Q: The target is the general stress protein CsbD, from unclassified Acidobacteriota.

Target sequence: MDHDVLTITGVWQKKRDDLKTKRNSLFEKYSKHPHDVHLALEIKTIDDEIAECTQKMDRKVPAVKK

Starting binder: SDAAFDDSSEEEVKAWVRTGKKSEKDFKAAEKRLEKLVKKTGSAKAKKELREVILAKRWVQDMLGAARRRLRAFRRARQ

Predicted complex (target, then binder):
Amino acid sequence: MDHDVLTITGVWQKKRDDLKTKRNSLFEKYSKHPHDVHLALEIKTIDDEIAECTQKMDRKVPAVKK
Amino acid sequence: SDAAFDDSSEEEVKAWVRTGKKSEKDFKAAEKRLEKLVKKTGSAKAKKELREVILAKRWVQDMLGAARRRLRAFRRARQ
């Protein structure tokens, strides 16, 4: 595998891991404040970013339409 | 995404379901209050809050679905 490809995948993997750590901290706070709309939306935003990182790590495989 | 709980223990998923149920109830109640406030006042602030509550409610409902599917997988692994 090309060194540049491994480096790029590693960058997205590190970002995803950092986001997961932040999500876990926020999730613990959210469990104590389940009525907090803004905290819920903050976690949603992080979940969306994690999904984007995962998608970018998987871009080697061409998209299969339906 | 069902990936939301891939790294979670069964106990953690169960705790999330308890939290999510409370959130869904609270967000539904807030949604109803904000609908009335928007109808009464037309307030831009109330409209923004209503959109945010609807988004939060939908996210919690999606997460509850994912959590319950994950719990079924844990139970099947024991049978």

All structures and binding outcomes here come from computational prediction, not measurement.

The first trial makes Asp26Ala, Phe27Met and Ala56Arg in the binder. Asp26 touches target His35, Phe27 lies against target His35, Asp36, Val37 and Ala40, and Ala56 meets target Leu41. What happens?

A: The variant is predicted to bind far more weakly, with no reliable pose. Losing the ring or crowding in an arginine could each be responsible.

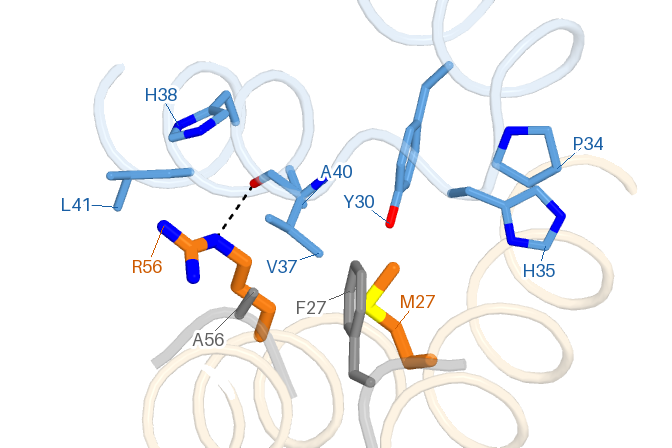
Phe27Met and Ala56Arg near target His35, Val37 and Leu41, with old side chains gray, new ones orange and target residues blue. In every panel, a dashed line is a polar contact in that particular model; the description keeps to bonds found in a majority of the models.

Q: What about Thr19Arg, Ser23Ala and Glu52Asp? Thr19 touches target Tyr30, Ser23 hydrogen-bonds to that tyrosine and the target Pro34 backbone, and Glu52 rests on target Leu41.

A: They are computed to be very unfavorable, leaving the placement uncertain. Alanine cannot make serine's hydrogen bonds, which may contribute.

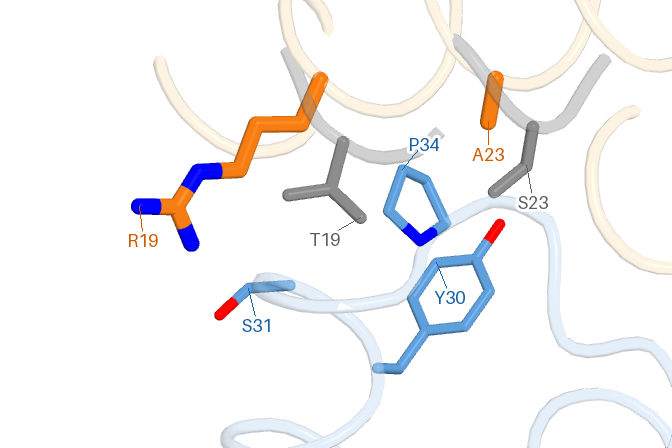
Thr19Arg and Ser23Ala beside target Tyr30, Ser31 and Pro34.

Q: And Ala4Glu, Trp16Leu and Met63Asn? Trp16 leans on target Phe27, while Ala4 and Met63 graze target Arg23 and Asp47, respectively.

A: Predicted binding is about the same, so the parent sequence stays. Leu16 keeps the target Phe27 contact, Glu4 brushes target Lys20, and Asn63 has no lasting partner. Leucine apparently supplies enough hydrophobic surface.

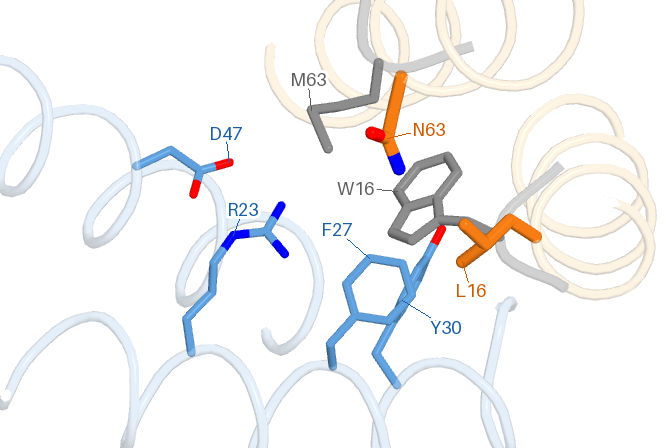
Trp16Leu and Met63Asn with target Arg23, Phe27 and Asp47.

Q: How do Glu52Ala and Val53Ile fare, where the old residues touch target Leu41 and Val37, respectively?

A: The modelled interaction gets weaker. Ile53 still meets Val37, but Ala52 only skims target Val37, His38 and Leu41, suggesting that glutamate's length provides useful packing.

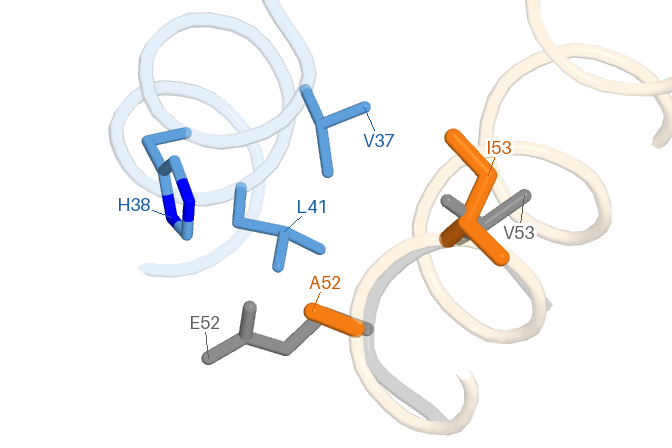
Glu52Ala and Val53Ile facing target Val37, His38 and Leu41.

Q: Next come Val53Trp and Trp59Arg. Val53 touches target Val37; Trp59 covers target Tyr30, Ala40, Ile43 and Lys44 and hydrogen-bonds to Asp47.

A: These are expected to hurt greatly, and no dependable complex emerges. Arginine probably suits that largely nonpolar patch poorly, and Trp53 may not fit.

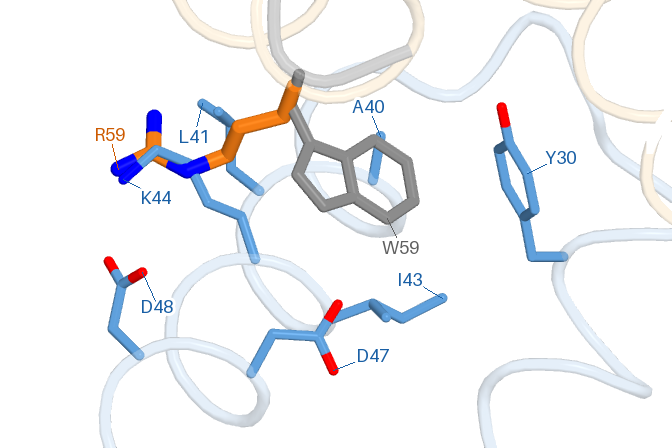
Trp59Arg, overlaid on the parent's pose, near target Tyr30, Ile43, Lys44 and Asp47.

Q: What of Phe27Asp, at the ring against target His35 through Val37 and Ala40, with Val60Ile, at a faint contact with target Tyr30?

A: The pair is predicted to impair binding severely, with no trustworthy pose. Burying a charge in place of the ring is a likely cost.

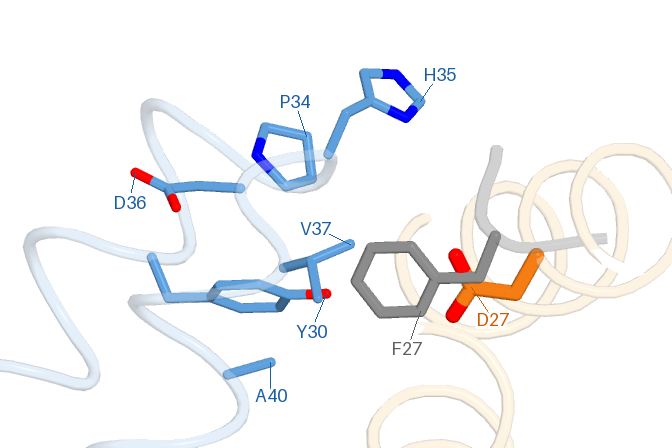
Phe27Asp among target His35, Asp36, Val37 and Ala40.

Q: And Lys22Glu with Met63Gln? Lys22 rests on target Pro34, and Met63 grazes target Asp47.

A: This variant is predicted to bind more tightly and becomes the parent sequence. Glu22 stays on Pro34, while Gln63 hydrogen-bonds to target Arg23. Binder Ala15 gains target Phe27, and binder Trp16 adds target Arg23 and Ile43. The broader packing may explain the gain, though neither change is isolated.

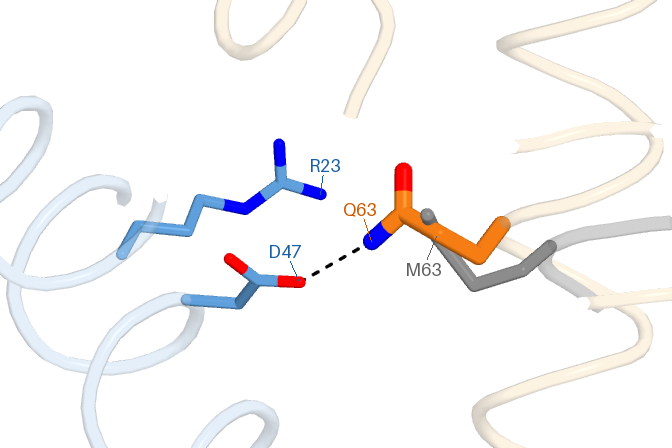
Met63Gln with target Arg23 and Asp47.

Q: What follows from Trp16Phe and Ala56Leu? Trp16 now touches target Arg23, Phe27 and Ile43, and Ala56 meets target Leu41.

A: The modelled interaction gets much weaker, and the pose is unresolved. Since position 16 tolerates leucine in an earlier trial, crowding at 56 seems the likelier cause.

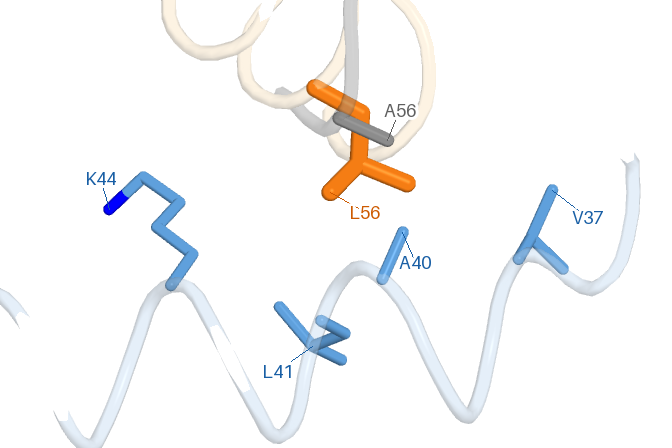
Ala56Leu near target Val37, Ala40 and Leu41.

Q: How about Thr19Val, Val53Ala and Gln63Met? Thr19 contacts target Phe27, Tyr30 and Ser31, Val53 touches target Val37, and Gln63 bonds to target Arg23.

A: They are computed to be favorable, and all enter the parent sequence. Val19 keeps the same partners, Ala53 and Met63 only brush theirs, and binder Asp6 gains salt bridges to target Arg16 and Lys20. Those distant bridges may help; the local contacts offer little explanation.

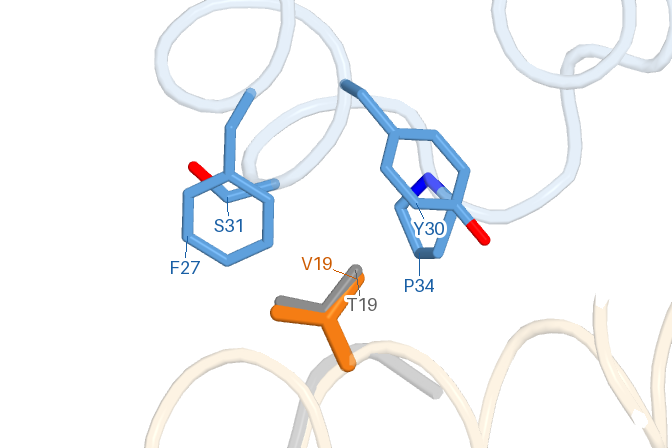
Thr19Val against target Phe27, Tyr30 and Ser31.

Q: Then Glu22Arg, Ser23Glu and Phe27Asn? Glu22 touches target Pro34, Ser23 bonds to target Tyr30 and Pro34, and Phe27 sits by target His35 and Val37.

A: They are expected to hurt badly, and the binder cannot be placed reliably. Serine's close fit and the aromatic packing are plausibly both lost.

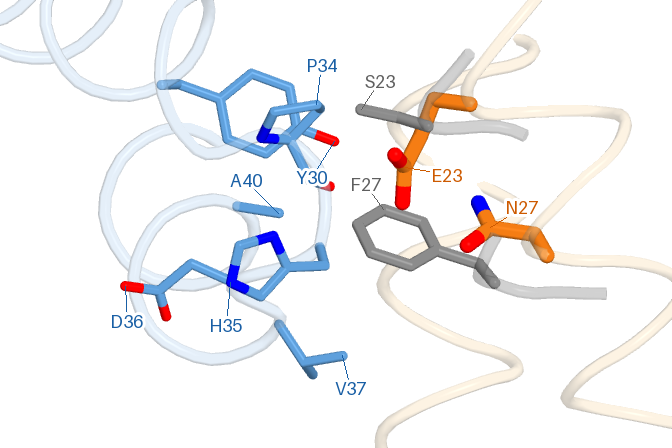
Ser23Glu and Phe27Asn near target Tyr30, Pro34 and Val37.

Q: What do Asp7Glu and Ala15Leu do? Asp7 forms a salt bridge with target Lys20, and Ala15 touches target Phe27.

A: They are predicted to impair binding. Both contacts survive, but binder Ala3, Phe5 and Asp6 lose their links to target Lys20, Arg23 and Arg16, respectively. The longer side chains may displace the binder's first helix.

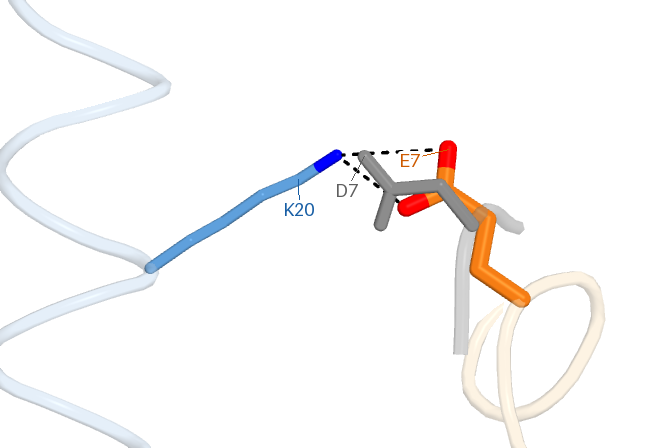
Asp7Glu beside target Lys20.

Q: And Phe5Trp, Ala15Phe and Ala56Val? Phe5 touches target Arg23, Ala15 target Phe27, and Ala56 target Val37 and Leu41.

A: The set is computed to be strongly unfavorable. Trp5 hardly reaches Arg23, Phe15 shifts to target Ser31, and Val56 meets target Ala40 and Leu41. Binder Asp6 loses both salt bridges, perhaps because the added bulk alters the fit.

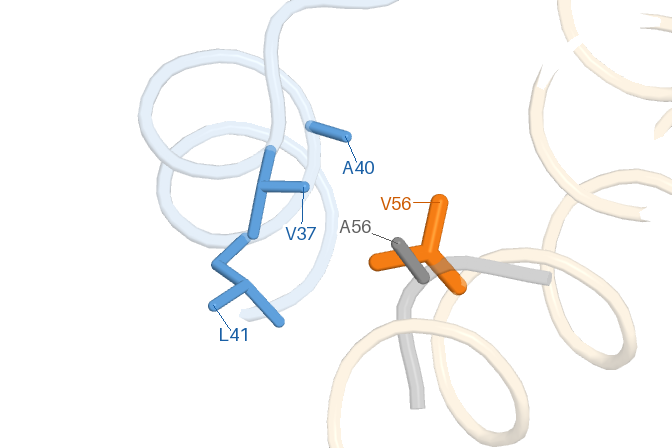
Ala56Val facing target Val37, Ala40 and Leu41.

Q: What about Ala4Asp and Val19Ala? Ala4 lies on target Arg23, and Val19 on target Phe27, Tyr30 and Ser31.

A: The variant is predicted to bind much more weakly and lacks a credible pose. Alanine may leave a gap beside the target's rings, though Asp4 could also contribute.

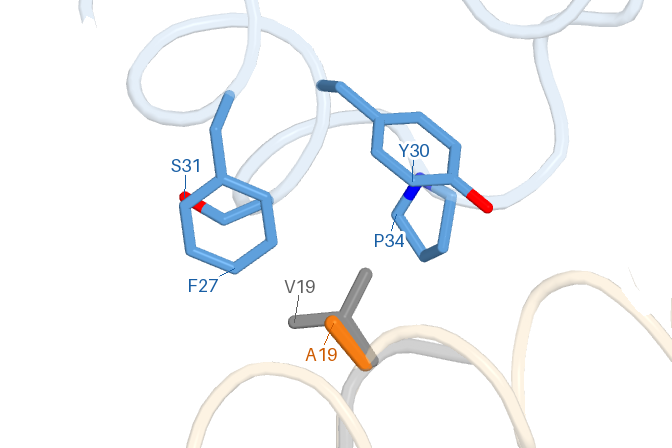
Val19Ala, overlaid on the parent's pose, near target Phe27, Tyr30 and Ser31.

Q: How do Asp7Ala, Glu52Lys and Met63Leu fare? Asp7 pairs with target Lys20, Glu52 rests on target Leu41, and Met63 grazes target Arg23.

A: They are expected to hurt. Lys52 lies against target His38 and Leu41, and Leu63 still grazes Arg23, but Ala7 has no regular partner. Binder Ala3 and Asp6 also let go of target Lys20, and binder Phe5 of Arg23, so a loosened first helix may be the cost.

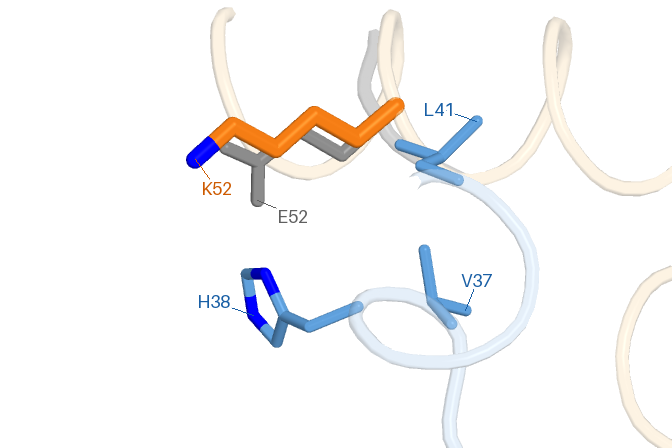
Glu52Lys facing target Val37, His38 and Leu41.

Q: Now take Val19Thr, Asp26Ala and Arg58Glu. Val19 meets target Phe27, Tyr30 and Ser31, Asp26 touches target His35, and Arg58 makes no consistent contact.

A: The modelled interaction is essentially unchanged, and the parent sequence stays. Thr19 and Ala26 keep their positions' contacts, and Glu58 remains unengaged. Threonine resembles valine in shape, which may matter more here than polarity.

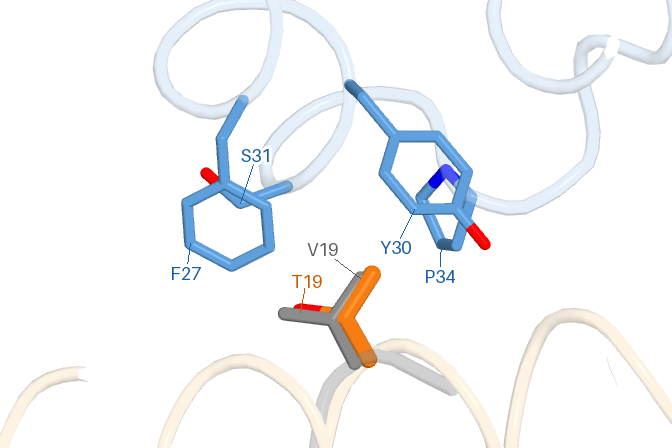
Val19Thr against target Phe27, Tyr30 and Ser31.

Q: And Ala4Val, Phe5Leu and Phe27Tyr? Ala4 and Phe5 rest on target Arg23, and binder Phe27 on target His35 through Val37 and Ala40.

A: Together they are predicted to impair binding greatly. Val4 adds target Asp47 and Ile50, Leu5 scarcely meets Arg23, and Tyr27 hydrogen-bonds to target Tyr30 and the Pro34 and Asp36 backbones. The new hydroxyl may crowd binder Ser23, which loses its packing against Tyr30.

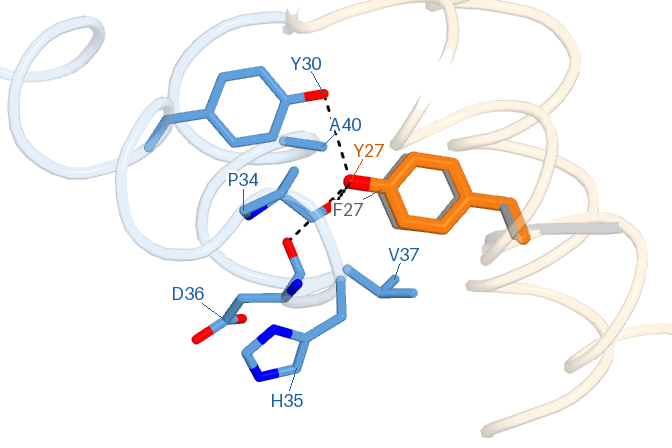
Phe27Tyr among target Tyr30, Pro34, His35 and Asp36.

Q: What of Asp7Tyr, Glu22Thr and Trp59Phe? Asp7 pairs with target Lys20, Glu22 touches target Pro34, and Trp59 covers target Tyr30, Ala40, Ile43 and Lys44 while bonding to Asp47.

A: They are computed to be roughly neutral and are not kept. Thr22 stays on Pro34, Phe59 gives up Tyr30 and Asp47, and Tyr7 hydrogen-bonds to target Arg23 and Asp47. The gains and losses may cancel.

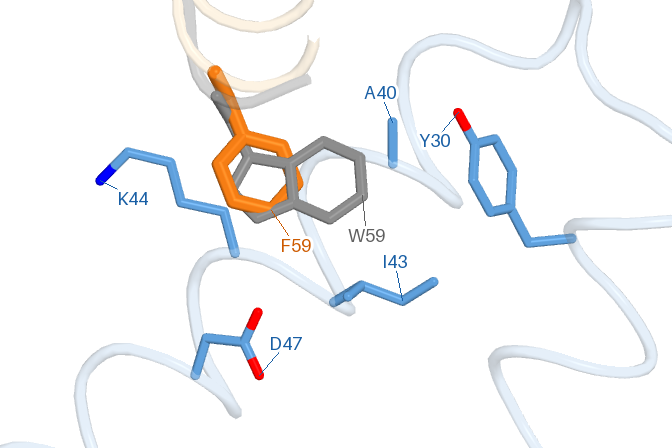
Trp59Phe near target Tyr30, Ala40, Ile43, Lys44 and Asp47.

Q: Then Ala4Pro and Asp7Leu, where the old residues meet target Arg23 and Lys20, respectively?

A: The modelled interaction gets far weaker. Neither new residue holds a contact, binder Ala3 leaves target Lys20 and Thr54, and binder Asp6 loses target Arg16. Proline may distort the first helix, and leucine cannot form a salt bridge.

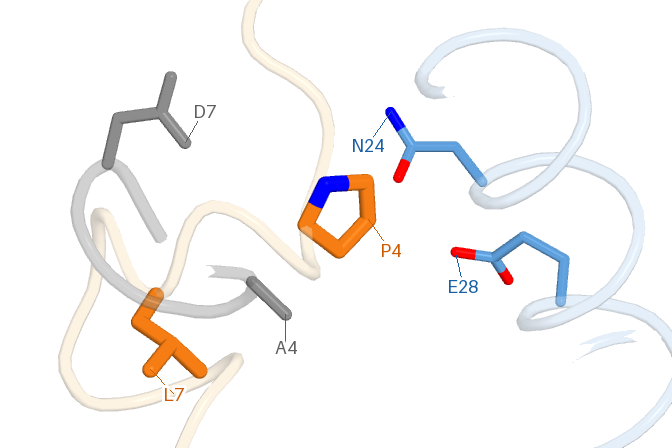
Ala4Pro and Asp7Leu, with the parent overlaid on the new pose, near target Asn24 and Glu28.

Q: How about Phe27Leu and Val60Ile? Binder Phe27 covers target His35 through Val37 and Ala40, and Val60 brushes target Tyr30.

A: The variant is predicted to bind more weakly. Leu27 only skims Val37, while Ile60 settles on Tyr30 and binder Trp59 loses it. Leucine probably fills the ring's space poorly.

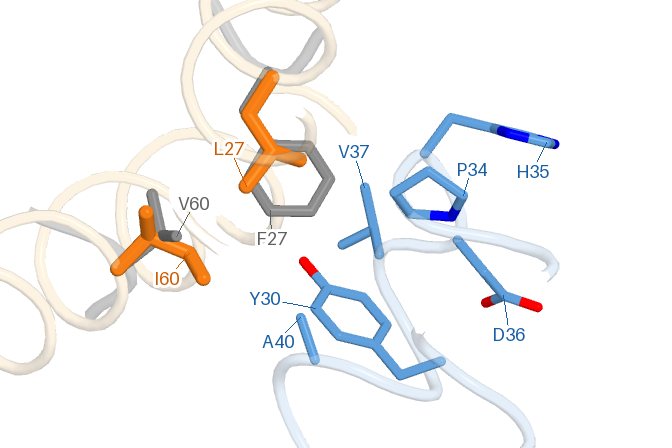
Phe27Leu and Val60Ile near target Tyr30, His35 and Val37.

Q: Which design comes out best overall?

A: The current parent sequence, which is predicted to bind far more tightly than the start. It carries Thr19Val, Lys22Glu and Val53Ala, with position 63 back at methionine.

Final binder: SDAAFDDSSEEEVKAWVRVGKESEKDFKAAEKRLEKLVKKTGSAKAKKELREAILAKRWVQDMLGAARRRLRAFRRARQ

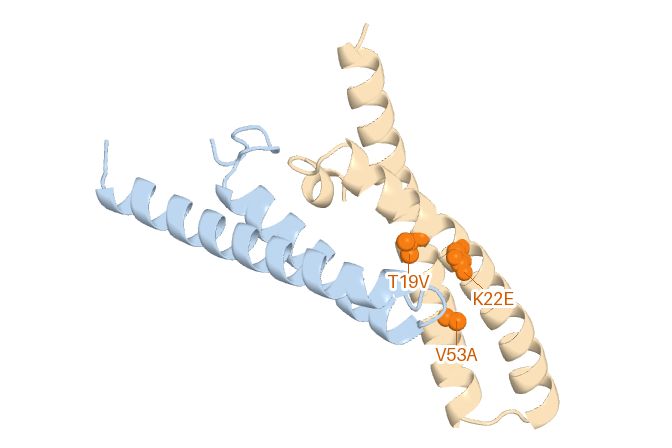
The final complex, with the target pale blue, the binder pale orange and the side chains that differ from the start as orange spheres.

Q: What does this target want from a binder?

A: The predictions favor phenylalanine at binder position 27 against target His35 through Ala40, serine at 23 bonding to target Tyr30 and Pro34, and an aromatic ring at 59 over target Ile43. Target Phe27 appears to suit a sizeable hydrophobic residue at binder position 16 and valine or threonine at 19. Binder Asp6 and Asp7 complement target Arg16 and Lys20, though tyrosine at 7 can find other partners.

The predictions disfavor extra bulk at binder positions 15 and 56, replacing binder Ser23 or Phe27, and detaching the first helix without new contacts. Because the changes come in groups, each single-position preference remains an inference.